Interviewer: The target is a DUF1858 domain-containing protein from Bacillota: MMKIIQLNNSLYDICQKHPEVISIMSELGFTHINKPGLLQTAGKVMTIEKGCKMRGIPFDMVAKTFEQHGFTLMED

The starting antibody Fv, numbered sequentially along each chain, is: VH: EVQLQESGAELMKPGASVKISCKATGYTFTDYYMEWIKQRPGHSLEWIGEIAPEDGIKYYNEKVKGKVTFTADASSNTAYMQLSSLTSEDSAVYYCARGGFIFAYWGQGTTLTVSS VL: DIELTQSPATLSVTPGDSVSLSCRASQSASQFLHWYQQKSHESPRLLIKYISMSESGIPSRFSGSGSGTDFTLSINSVETEDFGVYFCQQSGKEPFTFGGGTKLDIK

Backbone model:
């Protein structure tokens, strides 16, 4: 059974509810997510979708990685 | 059409500073990182670092820390790279590129020559 | 830093030949390996992203393969317009790095 992540939620809120998402984002190349204070500031206005667009990561690659970790990404 | 237009060639003396500009058109400037890449004659490409124009977050290659400063002006869709304390090792072509993890669009390059 | 080693340094071919260009990483770059073409006095051009995904507008004769540390750019039936230098680039770990390049010469 897959856990659900709502894509309209901020990266901060998603990581508060599912702390393992921090390591998933790092696996996707977001190596700065662990920098102290960054998630609590920039992460409150960032979404997974916006971050991946800014980095040029194809969305199907992102969705596949989350699925491998037991998450389904959902749009409203 | 995405276009990145860099400022013109620079001839500089050692010890000076220079500021290279990169004006973006054809896309939403704040949606993407801007990358800076150095290419010396006879050498490969070297990643200098990047800036997120929306919030000004910057990441520098440690090899150039203290040498380079990035800024961005969202009102003019322009990113800037300043190089300080110039030496002959700074003579190169400098590219801006629309980034993150891939560099899909590149500026035409700015040739910097540092000579005594 | 992830060092990217490209081989051969130069490859001379006749139009119509098929060739493979190698890029080896000193440690895993995961899926974050990309290929660029640079012609004389031009900016680099993205060809292949994430090992094997073709960038929009790139001829189908260009393809990428590999995994982890060993990567290949293949050009089927080289055309005269393909001459130039080819670079691999990784973005799996900062600093992002480029290989030394392979020069493709047309005989």

Designer: All structures and effects on binding here are computational judgments of a modelled interface, not measurements.

Interviewer: What does the first step, VH Tyr33Trp, do?

Designer: It is predicted to stabilize the complex and becomes the current lead. Like the tyrosine, this CDR-H1 tryptophan rests against target Met54 and Arg55, and neighboring VH Tyr32 now reaches Met54 too. The larger ring probably covers those long side chains better.

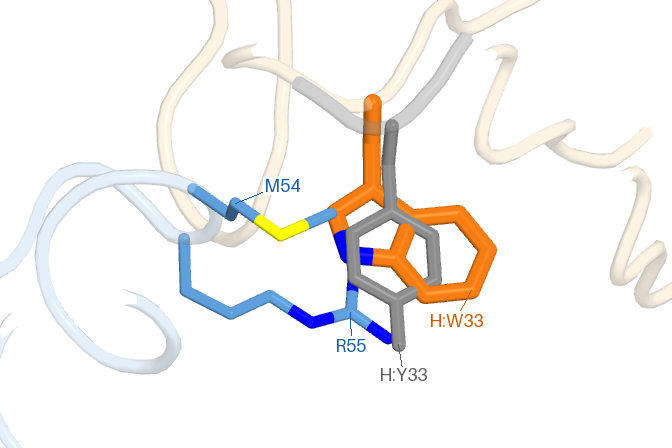
VH Tyr33Trp beside target Met54 and Arg55, with the old side chain gray, the new one orange and target residues blue. These views use one predicted model apiece and draw its polar contacts as dashes; the text goes by what most predictions agree on, which may be fewer bonds.

Interviewer: And VH Tyr32Asp + VL Tyr50Arg?

Designer: The modelled interaction gets much weaker. VH Tyr32 lies against target Lys53 and Met54 in the lead, and VL Tyr50, in CDR-L2, against target Ile57, Pro58 and Met61. The variant has no reliable placement, so I can only suspect that charged groups substitute poorly for one or both rings.

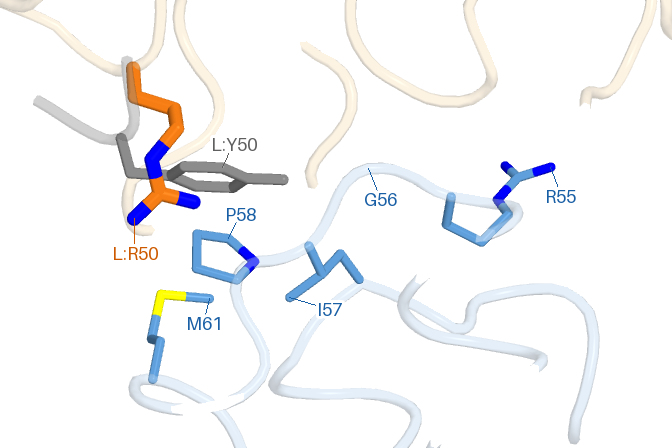
VL Tyr50Arg with target Arg55, Gly56, Ile57, Pro58 and Met61.

Interviewer: What about VH Tyr59Asn + VH Phe101Gln?

Designer: That pair is predicted to destabilize the complex greatly. VH Asn59 trades the tyrosine's contact with target His32 for a hydrogen bond to Lys35. In CDR-H3, VH Gln101 keeps the phenylalanine's contacts with target Gly29, Arg55 and Ile57, including the backbone hydrogen bond to Arg55, and adds another bond to that arginine. The new polar contacts apparently cannot repay the lost aromatic surface.

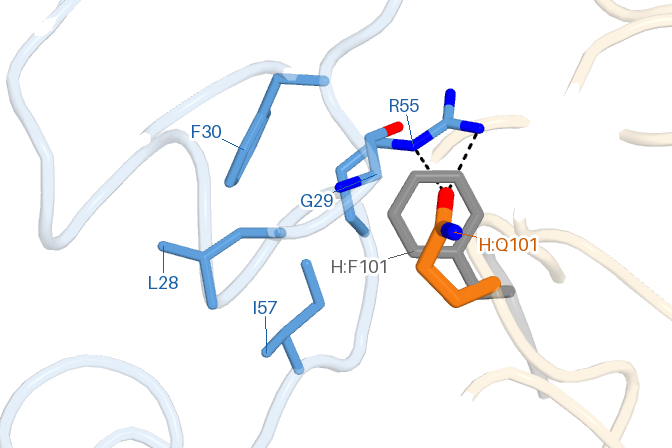
VH Phe101Gln with target Leu28, Gly29, Phe30, Arg55 and Ile57.

Interviewer: How does VL Phe32Leu + VL Tyr50Arg fare?

Designer: The modelled interaction is far weaker. The step removes the CDR-L1 ring lying on target Leu28 and Gly29, along with the tyrosine over Pro58. No dependable arrangement emerges, so the new contacts are unknown. VL Arg50 is a recurring suspect, but it again comes with a partner.

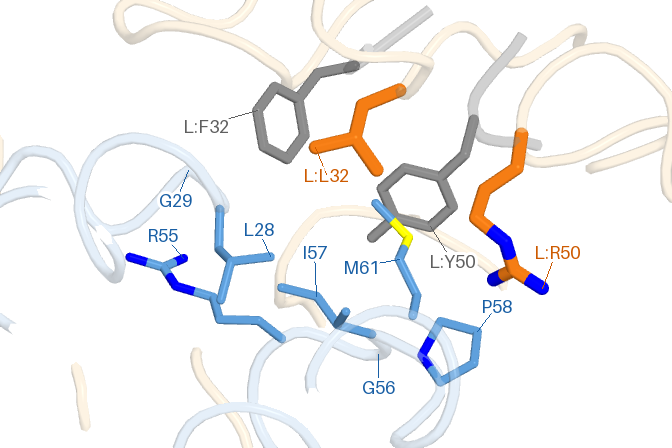
VL Phe32Leu + VL Tyr50Arg with target Leu28, Gly29, Arg55 through Pro58, and Met61.

Interviewer: What happens with VH Ile102Pro?

Designer: It is predicted to destabilize the complex severely. The isoleucine touches target Gly56, whereas proline makes no consistent contact. Next door, VH Phe101 loses target Gly29 and Ile57, and new polar contacts elsewhere do not compensate. Proline restricts the backbone, so it may distort CDR-H3.

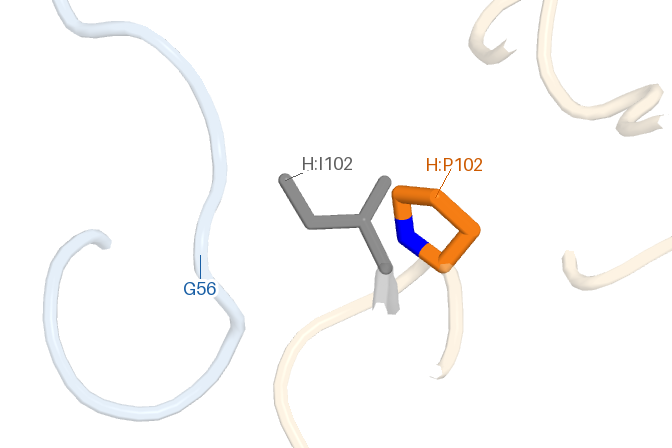
VH Ile102Pro beside target Gly56.

Interviewer: And VL Glu94Gln?

Designer: The modelled interaction is essentially unchanged, so the glutamate stays. Both side chains at this CDR-L3 position lie against target His32 and hydrogen-bond to it, which suggests that this contact needs no negative charge.

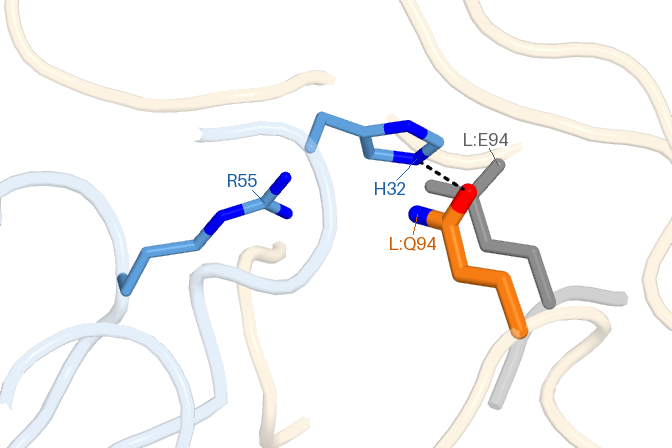
VL Glu94Gln with target His32 and Arg55.

Interviewer: What does VH Tyr59His do?

Designer: Predicted stability stays about level, and the lead keeps its tyrosine. Either ring in CDR-H2 sits against target His32, so a smaller, more polar ring seems adequate.

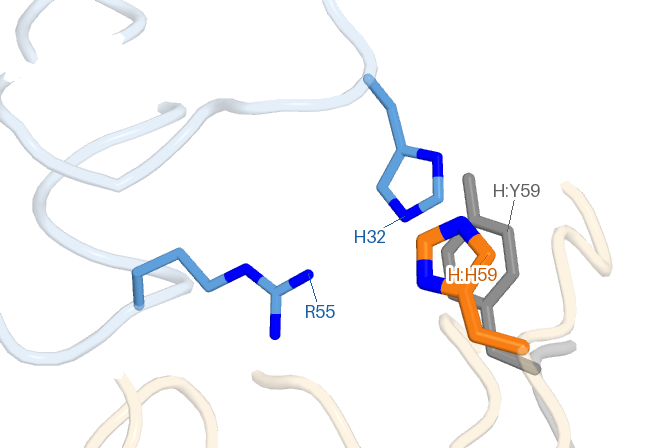
VH Tyr59His with target His32 and Arg55.

Interviewer: How about VH Gly99Ala + VL Tyr50Arg?

Designer: The modelled interaction weakens sharply. VH Ala99 only grazes target Met54 and Arg55, as glycine does. VL Arg50 keeps target Met61 but loses Ile57 and Pro58, and VL Met53 also leaves Pro58. A charged, flexible side chain probably covers this nonpolar patch poorly, although the alanine could also strain CDR-H3.

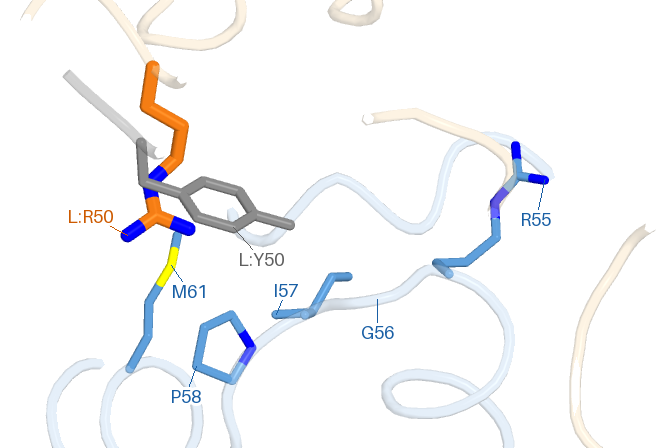
VL Tyr50Arg with target Arg55 through Pro58, and Met61.

Interviewer: And VH Asp31Val + VH Tyr32Trp?

Designer: Together they are predicted to destabilize the complex heavily. Valine cannot make the aspartate's salt bridge to target Lys53, and tryptophan adds bulk where the tyrosine meets Lys53 and Met54. Either could matter, but the variant's position on the target is too uncertain to tell.

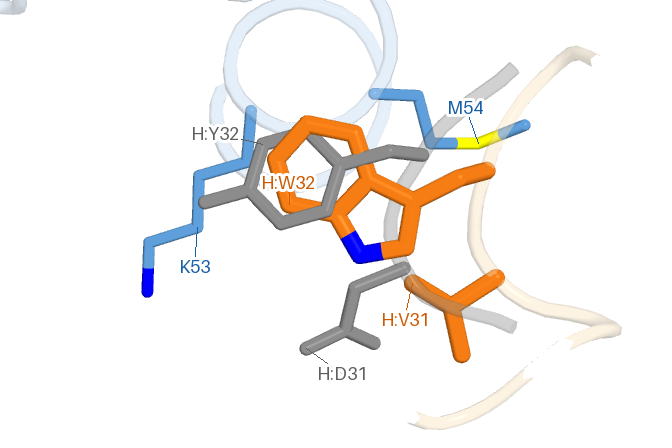
VH Asp31Val + VH Tyr32Trp with target Lys53 and Met54.

Interviewer: What comes of VL Phe32His + VL Lys93Asp?

Designer: The modelled interaction gets much stronger, making this the current lead. Where phenylalanine lies on target Leu28 and Gly29, VL His32 hydrogen-bonds to the Leu28 backbone. VL Asp93 brushes target Thr31, while the lysine has no lasting contact. VH Phe101 also gains target Phe30, though VH Tyr32 loses Met54. A ring that can bond to exposed backbone may suit this helix end, but the charge reversal could contribute too.

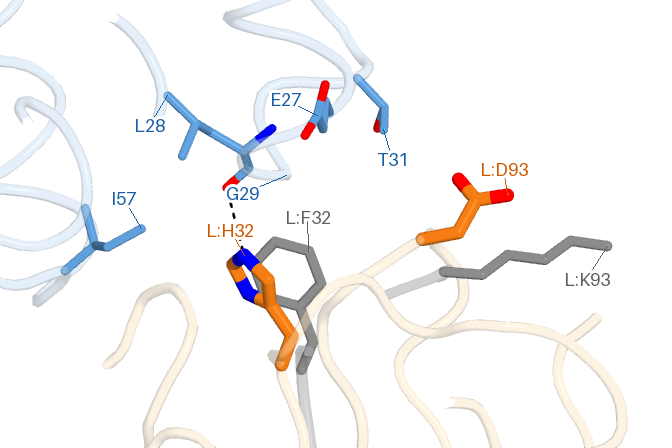
VL Phe32His + VL Lys93Asp with target Glu27, Leu28, Gly29, Thr31 and Ile57.

Interviewer: What does VL Glu94Gln do on this lead?

Designer: Again the predicted stability hardly moves, and the glutamate remains. Glutamine preserves both the packing and the hydrogen bond with target His32.

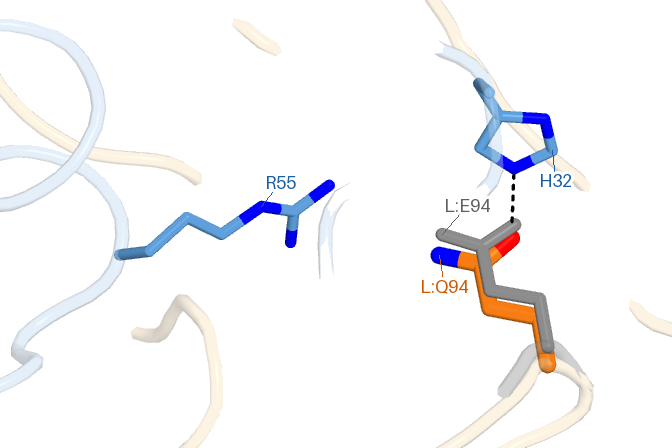
VL Glu94Gln beside target His32 and Arg55.

Interviewer: And VH Asp55Phe + VL Gly92Leu?

Designer: This step is predicted to stabilize the complex, and both replacements enter the current lead. The CDR-H2 aspartate has no consistent partner, but VH Phe55 settles against target Ala42, Val45, Met46 and Met54. VL Leu92 only skims target Glu27, Gly29 and Thr31, the last two already within the glycine's reach. Covering that hydrophobic patch is the likelier explanation, though neither replacement appears alone.

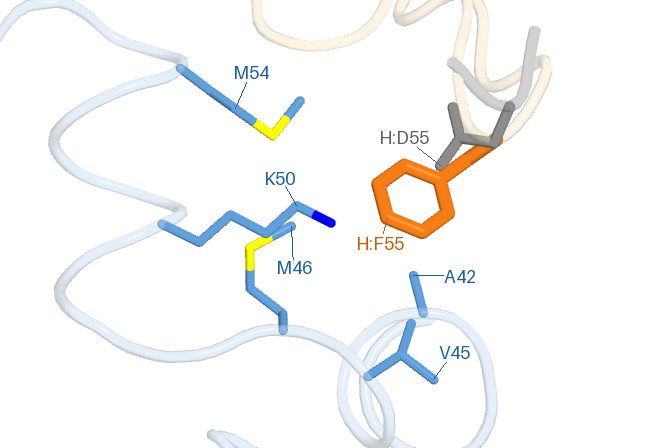
VH Asp55Phe with target Ala42, Val45, Met46, Lys50 and Met54.

Interviewer: How does VH Tyr32Arg + VH Ile57Leu compare?

Designer: The modelled interaction is about as strong, so neither is kept. VH Arg32 exchanges the tyrosine's packing on target Lys53 for contact with Met54 and hydrogen bonds to the backbone of both. VH Leu57 meets target Leu38 just as isoleucine does. These look like even trades, so VH position 32 need not be aromatic.

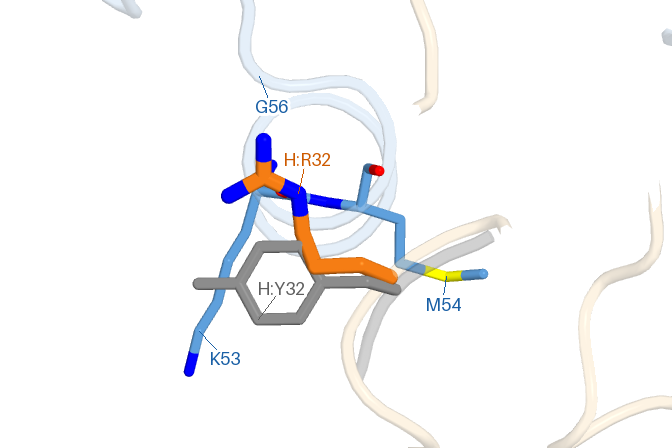
VH Tyr32Arg with target Lys53, Met54 and Gly56.

Interviewer: What about VH Gly99Lys + VH Phe101Ala?

Designer: A large destabilization is predicted. VH Ala101 merely grazes target Arg55, giving up the phenylalanine's backbone hydrogen bond and its packing across Gly29, Phe30, Arg55 and Ile57. VH Lys99 adds only glancing contacts, and VL Tyr50 loses target Gly56 and Ile57. The missing ring probably leaves a gap, while lysine near Arg55 may add repulsion.

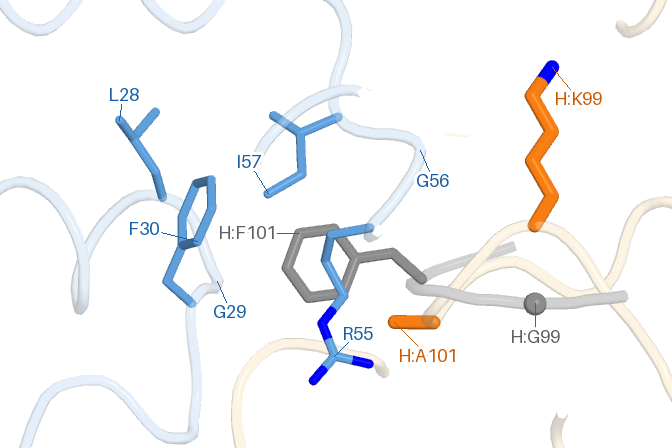
VH Gly99Lys + VH Phe101Ala with target Leu28 through Phe30 and Arg55 through Ile57.

Interviewer: And VL Tyr50Ile?

Designer: The modelled interaction becomes far weaker. In this lead, the tyrosine spans target Gly56, Ile57, Pro58 and Met61 and hydrogen-bonds to the Gly56 backbone. Isoleucine retains only Pro58 and Met61, and VL Met53 slips off Pro58. This replacement comes alone, so hydrophobicity is evidently not enough: the ring's reach and its hydroxyl probably matter.

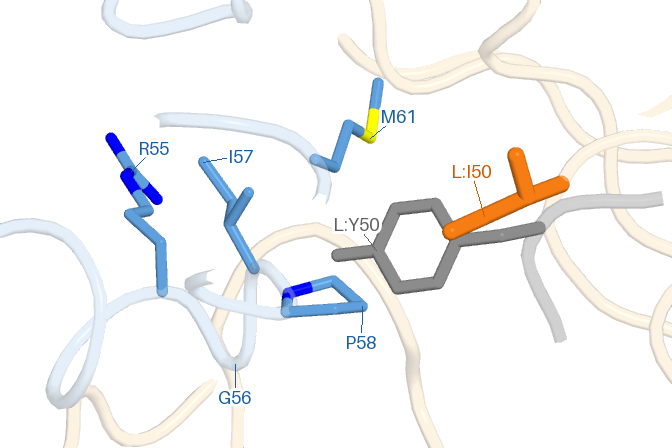
VL Tyr50Ile with target Arg55 through Pro58, and Met61.

Interviewer: What follows from VH Asp31Glu + VL Leu92Asn?

Designer: Predicted stability is much the same, and the lead stands. VH Glu31 keeps the salt bridge to target Lys53, with less packing. VL Asn92 skims the same residues as leucine, which fits the idea that VH Phe55 supplies most of their shared gain.

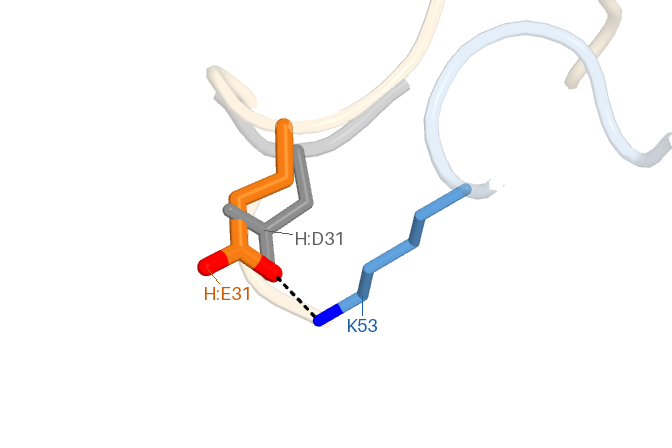
VH Asp31Glu beside target Lys53.

Interviewer: And VL Asp93Gln?

Designer: The modelled interaction shows no real change, so the aspartate stays. Glutamine drops the faint contact with target Thr31 at no apparent cost. The earlier gain may therefore come from VL His32 or from removing the lysine, rather than from aspartate itself.

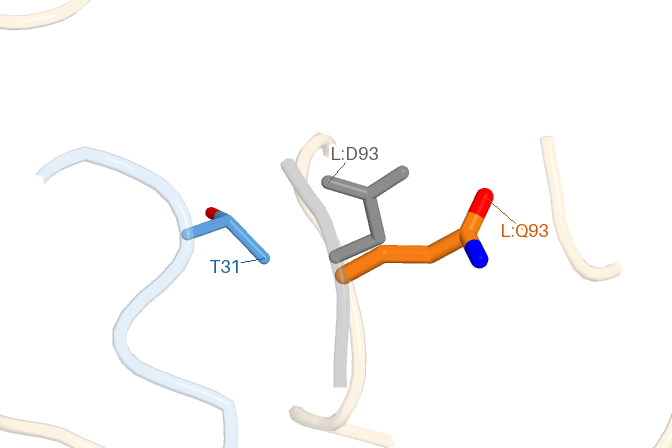
VL Asp93Gln beside target Thr31.

Interviewer: What does VH Tyr59Phe + VH Gly100Gln do?

Designer: It is predicted to destabilize the complex greatly. In the lead, VH Tyr59 lies against target His32 and Lys35, and VH Gly100 sits at the edge of Met54 and Arg55. The variant has no trustworthy placement to explain the loss. Since histidine is tolerated at VH position 59, I suspect that glutamine crowds CDR-H3, but the lost hydroxyl may also count.

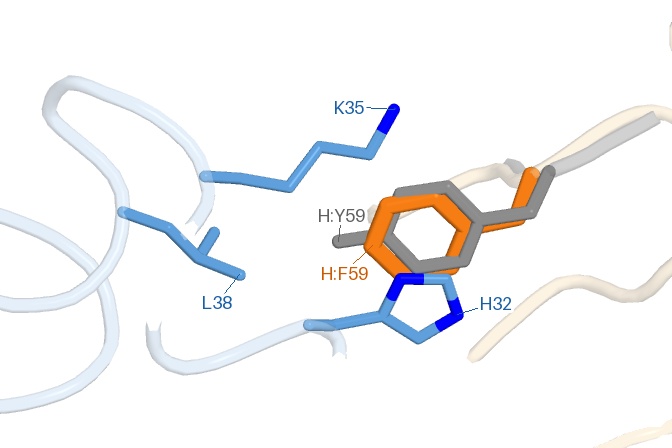
VH Tyr59Phe with target His32, Lys35 and Leu38.

Interviewer: Which design is best overall?

Designer: The one carrying VH Tyr33Trp + VH Asp55Phe + VL Phe32His + VL Gly92Leu + VL Lys93Asp. Its interface is modelled with confidence, and its predicted interaction is much stronger than the starting design's.

Its sequence is: VH: EVQLQESGAELMKPGASVKISCKATGYTFTDYWMEWIKQRPGHSLEWIGEIAPEFGIKYYNEKVKGKVTFTADASSNTAYMQLSSLTSEDSAVYYCARGGFIFAYWGQGTTLTVSS VL: DIELTQSPATLSVTPGDSVSLSCRASQSASQHLHWYQQKSHESPRLLIKYISMSESGIPSRFSGSGSGTDFTLSINSVETEDFGVYFCQQSLDEPFTFGGGTKLDIK

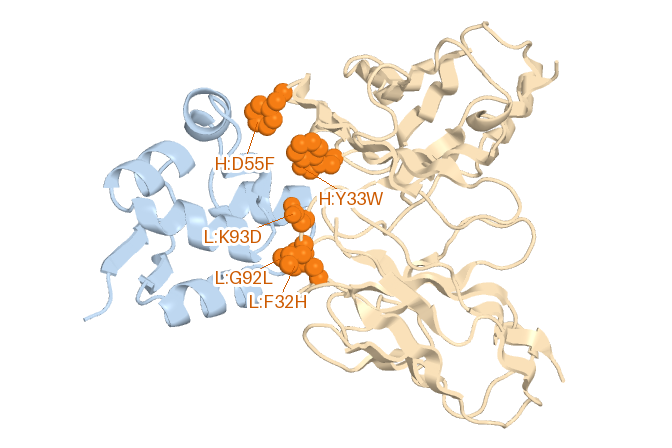
The final complex, with the target pale blue, the binder pale orange and side chains that differ from the start as orange spheres.

Interviewer: So what does this target want from a binder?

Designer: The predictions favor aromatic coverage around target Met54 through Pro58. That means tryptophan at VH 33 on Met54 and Arg55, phenylalanine at VH 101 across Gly29, Phe30, Arg55 and Ile57, and tyrosine at VL 50 over Pro58, bonded to the Gly56 backbone. With less certain individual credit, they also favor phenylalanine at VH 55 on the patch around target Val45 and Met46, and histidine at VL 32 against the target Leu28 backbone.

Acidic side chains complete the modelled interface: VH Asp31 pairs with target Lys53, VH Glu54 with Lys50, and VH Glu50 and VL Glu94 with Arg55. VL 94 also accepts glutamine, which still bonds to target His32, and VL 92 and 93 allow some variety.

The predictions argue against isoleucine at VL 50 and proline at VH 102. From paired replacements only, they also discourage arginine at VL 50, losing the ring at VH 101, and enlarging the glycines at VH 99 and 100.